Nanobody designs against the RelE toxin

The target is the addiction module toxin RelE from Bacteroidota.

Target sequence: MVIITKTTIEKYARRHTVAAEPLNTWYATAKAADWGHFPDVRNTFKSADYVGNNRIVFNIKGNDFRLIALVLFSTRTMFILWFGTHAEYDKINKLVGAKNIEYED

Starting nanobody, numbered sequentially along the chain: QVQLVESGGGLVQAGGSLRLSCAASGITFSDSRMAWYRQDPGKQRALVARILTDGETKYDDSVKGRFTISRDNAKNTVHLQMNSLKPEDTAVYYCNAVDYRRREEYWGQGTQVTVSS

Modelled complex:
């Protein structure tokens, strides 16, 4: 997949140092993948969840962190929208909805 | 309004060459991934070539060494130079863009390429 951007992943890793290696592993695996539809994502990441509006939620470092991406399957491109703890994800999902996230502010 | 307008398609004999062009408007062209896809009857569109914003290219194995994708950020154009054409290259070719700022994909209307024996 083409991932927009690695700099965003690096920023998240600096903010949450305990997630740095899991984030880098996730990035390398996703970059090497060729996802044509959501079942392909589940074959790569079994806990991945499609939440609507082309958004997929990934678990990072088990259940400790969540990453939200917008995935364009036909063009093999994905955009990193949001990263935070499980508790932060639950809050923003209740307030905004994961399918409505545009990018981290 | 986003527009992708393909040109340069047509009929050519096997072994010949064509140059496809795509003029883009309404996108941030310099911050867009550009590509050419082909579609055969009854099939999904398949990647032929793509070029990233940094100029990195990728080709389908069937066209490597024969086709060259290029971009001109000053003119907002992407090109596909098609050399040593074969009858199996016959398809409708589509210009495609992914605008990184808008986070959206766009498609042209397609141009017919026909390679005769």
């Amino acid at each position: 997949m083409v991932i927009i951007t690695k700099t965003t992943i690096e920023k998240y890793a600096r903010r949450h140092t305990v997630a740095a290696e899991p984030l880098n592993t996730w990035y390398a695996t996703a970059k090497a993948a060729d996802w044509g539809h959501f079942p392909d994502v589940r074959n790569t990441f079994k806990s991945a969840d499609y939440v609507g509006n082309n958004r997929i939620v990934f678990n990072i470092k088990g259940n400790d962190f969540r990453l939200i991406a917008l995935v364009l399957f036909s063009t093999r491109t994905m955009f990193i929208l949001w990263f935070g703890t499980h508790a932060e994800y639950d809050k923003i999902n209740k307030l905004v909805g994961a399918k409505n996230i545009e990018y981290e502010d | 309004q986003v527009q992708l307008v393909e040109s340069g398609g047509g009929l050519v004999q096997a072994g010949g060459s064509l140059r496809l062009s795509c003029a883009a408007s309404g996108i941030t062209f310099s911050d867009s991934r550009m590509a050419w896809y082909r579609q055969d009857p009854g099939k999904q569109r398949a990647l032929v070539a793509r070029i990233l914003t940094d100029g990195e290219t990728k080709y389908d194995d069937s066209v490597k060494g024969r086709f060259t994708i290029s971009r001109d950020n000053a003119k907002n154009t992407v090109h596909l130079q098609m050399n040593s054409l074969k009858p199996e290259d016959t398809a409708v070719y589509y210009c495609n863009a992914v605008d990184y700022r808008r986070r959206e994909e766009y498609w042209g209307q397609g141009t017919q390429v026909t390679v005769s024996s």

All structures and outcomes here come from computed predictions of the interface, and no affinity has been measured.

The first design makes the swap R103Y in the nanobody's CDR3 and scores below the starting sequence, which remains the reference. Tyrosine replaces a flexible, positively charged side chain with a neutral aromatic ring. Neither sequence has a reliable pose on the target, so there are no trustworthy contacts to explain the drop.

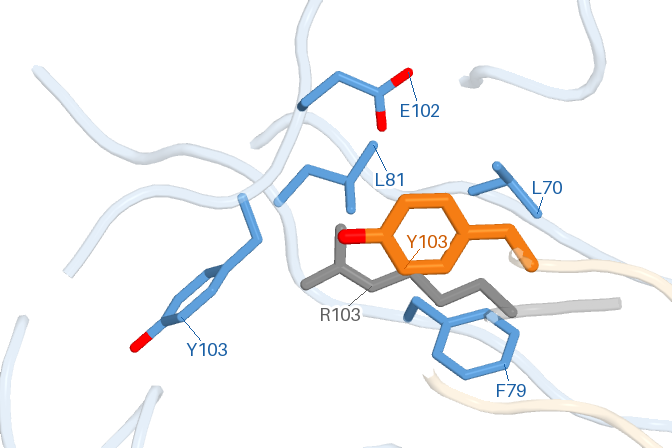
R103Y near target L70, F79, L81, E102 and Y103, with the old side chain in gray, the new one in orange and target residues in blue. Here and below, any dashes link polar atoms that lie close in one sampled model; the description keeps to bonds found in a majority of the models.

V98F, near the start of CDR3, is predicted to impair binding. Phenylalanine keeps the position hydrophobic but needs much more room than valine. Crowding is conceivable, although the binding mode is uncertain with either residue.

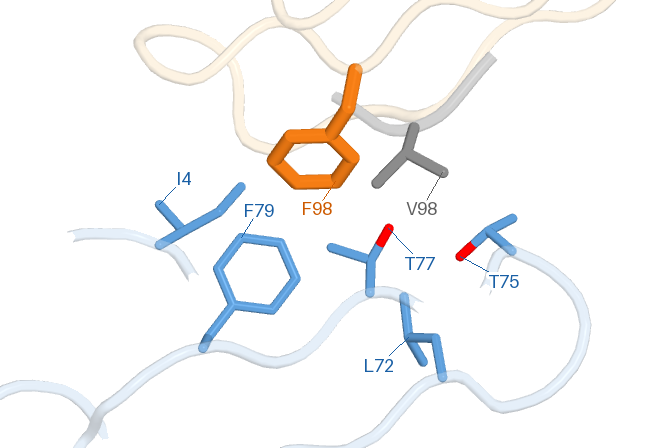
V98F beside target I4, L72, T75, T77 and F79.

With Y100L in CDR3, the modelled interaction gets weaker. Leucine offers a smaller nonpolar surface, without tyrosine's flat ring or hydroxyl. The nanobody still has no settled placement, so I can't tie this to a particular contact.

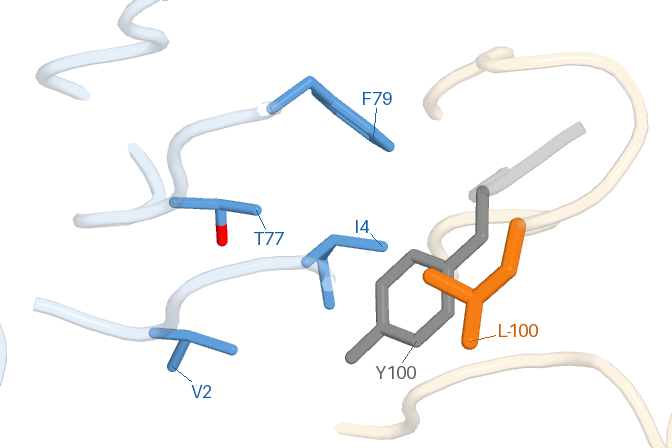
Y100L with target V2, I4, T77 and F79.

D99M, one position earlier, also scores below the reference. It trades a short acidic side chain for a longer nonpolar one, and the pose is unresolved both before and after. The starting sequence stays in place.

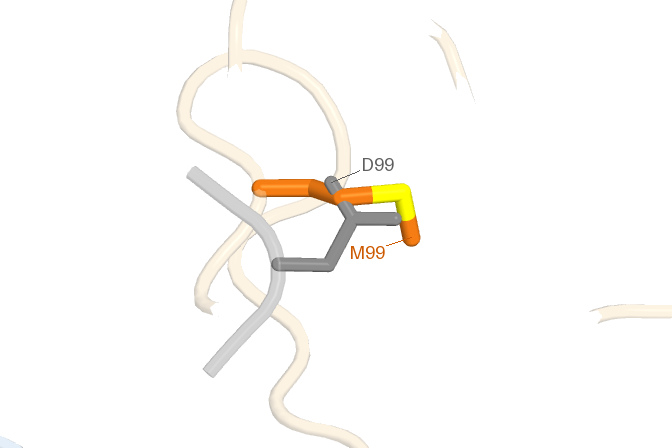
D99M, with no target residue close enough to be drawn.

E104R in CDR3 is predicted to improve binding and becomes the new reference. The complex now has a credible pose, in which the new arginine only grazes target L72. Its CDR3 neighbours do more: Y100 rests against target I4 and F79, R103 against target F79 and Y103, and E105 hydrogen bonds to target S74 and T75. Such a marginal contact at 104 hardly explains the gain. Perhaps removing the negative charge helps the loop settle against the target.

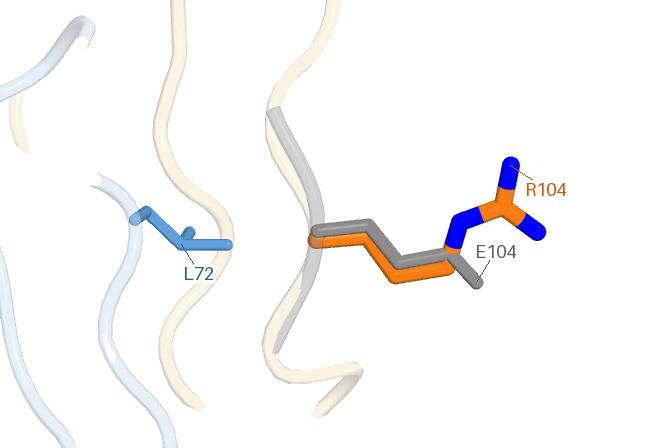
E104R next to target L72.

On that background, E105D is expected to reduce affinity. The nanobody's glutamate lies against target T75 while hydrogen bonding to it and to S74, both in a helix. With aspartate the pose becomes unreliable again. The charge is the same but the side chain is one carbon shorter, which suggests that reach matters here.

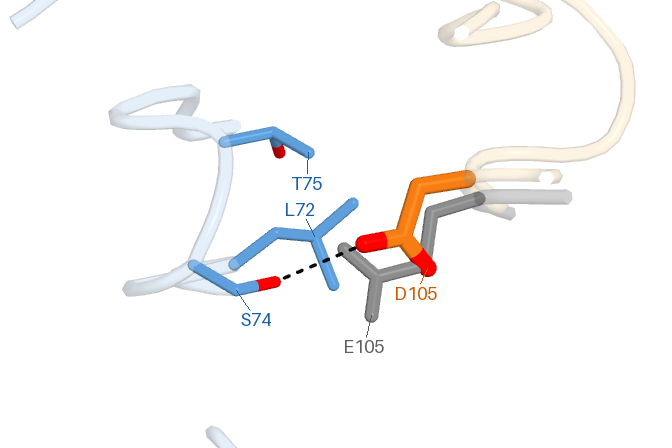
E105D with target L72, S74 and T75.

R103W scores far below the reference. Arginine's contacts with target F79 and Y103 give way to a complex with no dependable arrangement. Tryptophan might seem a natural partner for those aromatic residues, but its rigid double ring may be harder to accommodate than a chain that can bend.

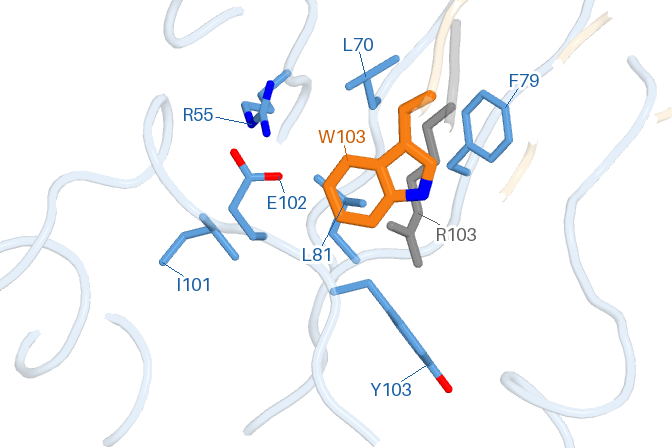
R103W among target R55, L70, F79, L81, I101, E102 and Y103.

R103D is likewise predicted to bind much more weakly, and the model again cannot place the nanobody with confidence. Aspartate is probably too short to cover target F79 and Y103 as arginine does. It also brings a negative charge near a largely nonpolar patch bordered by target E102.

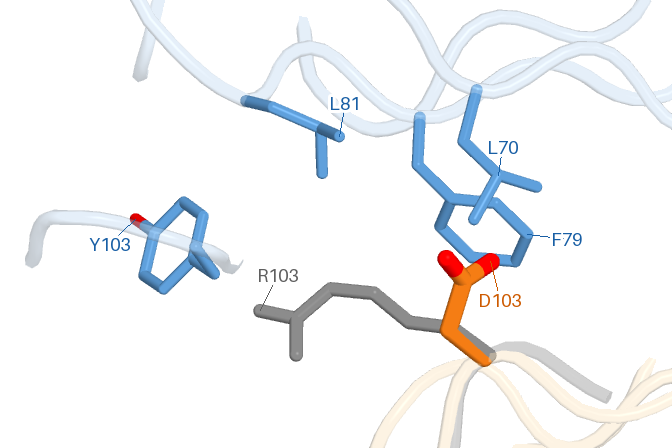
R103D laid onto the reference pose, with target L70, F79, L81 and Y103.

With Y100K, the modelled interaction gets far weaker. The nanobody's tyrosine covers I4 and F79, two hydrophobic strand residues of the target, whereas the lysine design has no well-defined pose. A narrow chain with a charged tip is probably a poor substitute for a broad ring on this surface.

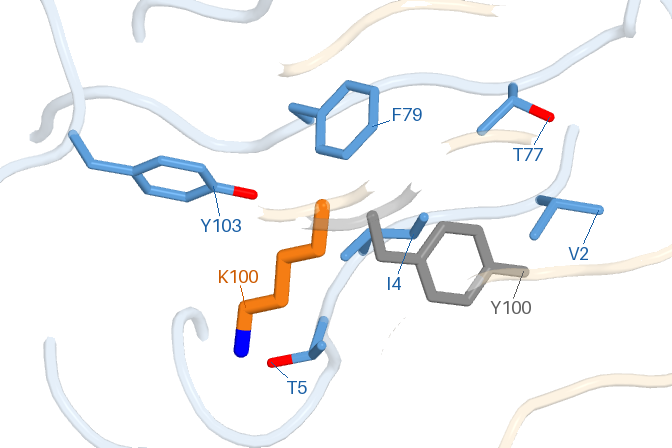
Y100K with target V2, I4, T5, T77, F79 and Y103.

R33Y, in CDR1, is predicted to improve binding greatly and is carried forward alongside E104R. Arginine hydrogen bonds to the backbone of target T75. Tyrosine keeps that bond, adds one to target T77, and lays its ring against target V2 and T77. An uncharged residue able to hydrogen bond seems well suited to this mix of threonine and valine.

The rest of the interface shifts as well. Nanobody E105 gains contact with target L72, and framework W107 with target T75. Meanwhile framework Y37 loses its hydrogen bond to the backbone of target S74, and V98 loses contact with target T77. The gain may therefore reflect a different seating of the nanobody as well as the local contacts.

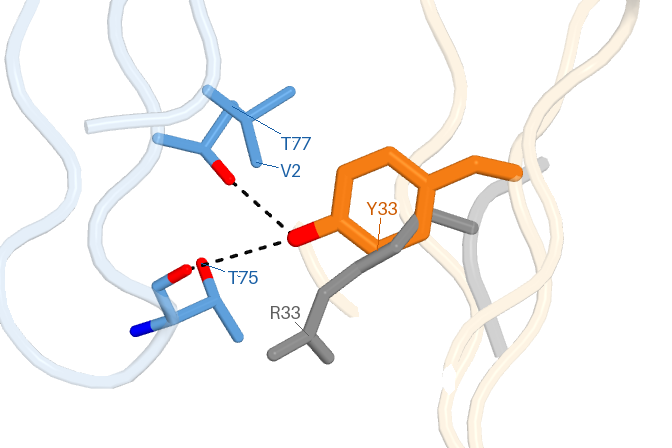
R33Y beside target V2, T75 and T77.

R103W, now made on the R33Y/E104R reference, is expected to reduce affinity. Arginine here lies against target F79, L81 and Y103 and hydrogen bonds to the backbone of target E102. Tryptophan keeps those packing partners and adds L70 and E102, but loses the hydrogen bond. Touching more of the target is evidently not enough in this model, and the cost could come from the lost bond, an awkward fit or both.

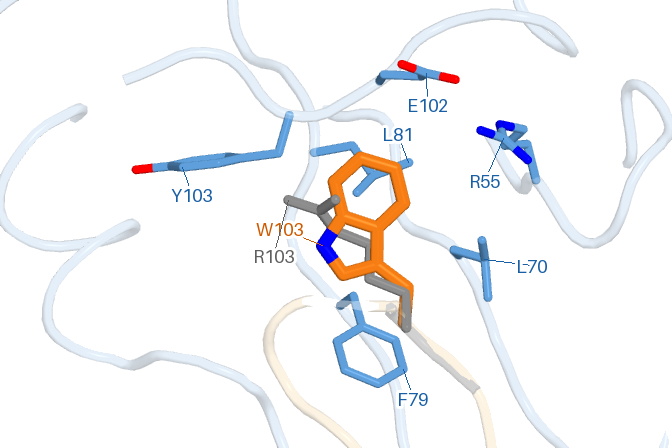
R103W surrounded by target R55, L70, F79, L81, E102 and Y103.

D99G is predicted to impair binding severely. The nanobody's aspartate only brushes target F79, yet with glycine the whole pose becomes uncertain. Direct contacts don't account for that. Since methionine also scored lower here, my inference is that aspartate helps hold CDR3 in shape, and that glycine's extra flexibility is especially disruptive.

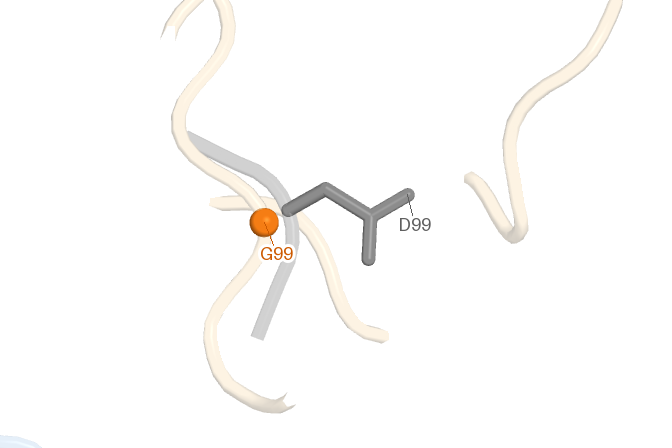
D99G laid onto the reference pose, with no target residue near enough to be drawn.

With Y33Q in CDR1, the modelled interaction gets stronger, and glutamine replaces tyrosine in the reference. It keeps the hydrogen bond to target T77 but gives up the ring's packing on V2 and T77, along with the bond to the T75 backbone. L52 in the nanobody's CDR2 now contacts target V2, so the slimmer side chain may be making room for that leucine. Both residues that score above arginine at 33 are neutral and hydrogen bond to T77, which suggests these features matter more than the ring.

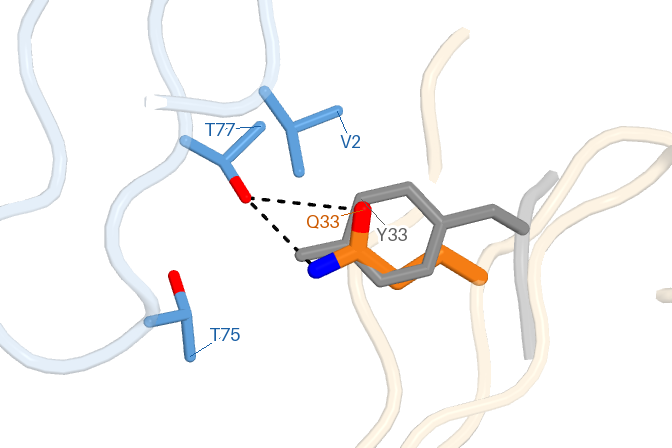
Y33Q with target V2, T75 and T77.

Y100S scores far below this reference. Serine still reaches target I4 but loses the contact that tyrosine makes with F79. Both side chains carry a hydroxyl, so the missing ring is the likely cause. Together with the leucine and lysine results, this points to a need for a large aromatic surface spanning both target residues.

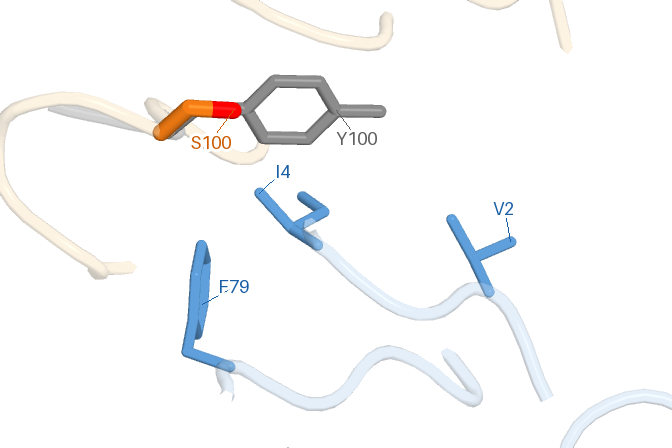
Y100S beside target V2, I4 and F79.

E105S is predicted to bind more weakly. The nanobody's glutamate sits against target L72 and T75 and hydrogen bonds to T75, while serine only skims both and makes no such bond. As with aspartate, a polar group on a shorter side chain appears unable to do the same job.

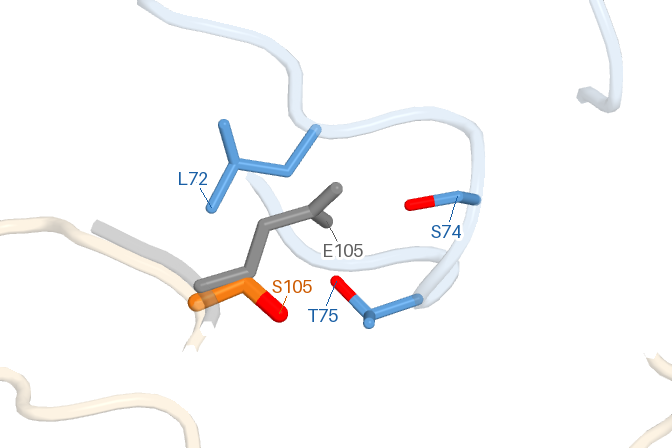
E105S near target L72, S74 and T75.

R103F leaves predicted binding about the same, so the reference keeps arginine. Phenylalanine preserves the contacts with target F79 and Y103 while dropping the hydrogen bond to the E102 backbone. Neither that bond nor the positive charge looks essential, perhaps because good ring packing compensates. This doesn't extend to all aromatics: tryptophan and tyrosine both scored lower, though on earlier backgrounds.

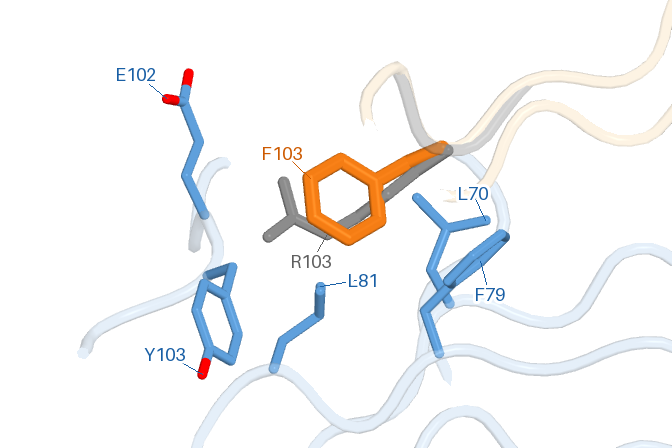
R103F with target L70, F79, L81, E102 and Y103.

R104L also scores about level with the reference and is not carried forward. Leucine, like arginine, makes only glancing contact with target L72. Because a neutral residue does as well here, the earlier E104R gain plausibly owes more to losing glutamate than to adding a positive charge.

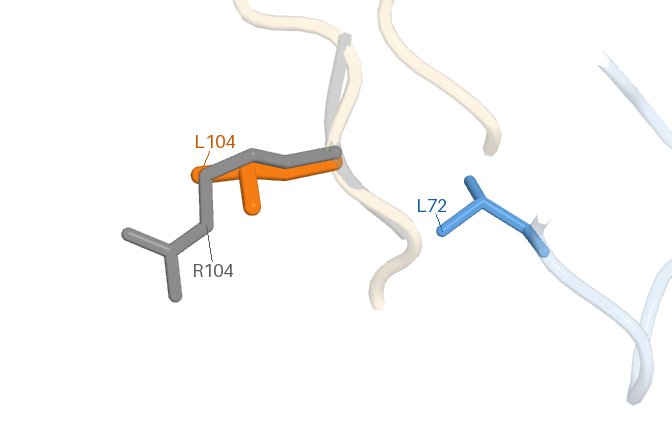
R104L next to target L72.

The best design overall is R33Q/E104R relative to the start. It scores far above the starting nanobody and has a confidently predicted interface.

Final sequence: QVQLVESGGGLVQAGGSLRLSCAASGITFSDSQMAWYRQDPGKQRALVARILTDGETKYDDSVKGRFTISRDNAKNTVHLQMNSLKPEDTAVYYCNAVDYRRRREYWGQGTQVTVSS

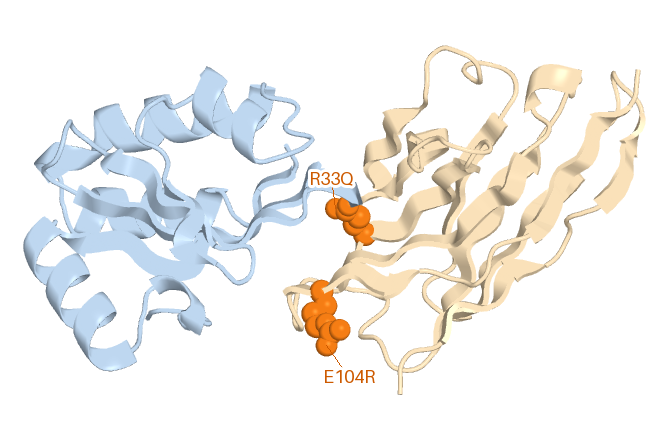
The whole final complex, with the target in pale blue, the nanobody in pale orange and the side chains that differ from the start as orange spheres.

On this target, the predictions favor a binder that covers the hydrophobic strand residues around F79 while hydrogen bonding to nearby S74, T75 and T77. CDR3 supplies much of the cover. Position 100 does best with tyrosine across target I4 and F79, and fares worse with leucine, lysine or serine. Position 103 takes arginine or phenylalanine against target F79 and Y103, while aspartate, tryptophan and, in the one background tested, tyrosine are disfavored. Valine at 98 fits against target T75 and F79, and its only tested replacement, phenylalanine, scores lower.

For the polar contacts, the predictions favor a neutral hydrogen bond partner for target T77 at position 33, with glutamine the best tried. Position 105 wants the full length of glutamate to lie along target L72 and bond to T75, so avoid shortening it. In the final model, nanobody L52 covers target V2, framework Y37 and W107 rest against target T75, and Y37 again bonds to the S74 backbone, although none of these binder positions was varied.

Finally, the predictions are sensitive to two nanobody positions that hardly contact the target. They favor keeping aspartate at 99, possibly for the shape of the loop, and avoiding glutamate at 104, where arginine and leucine do about equally well.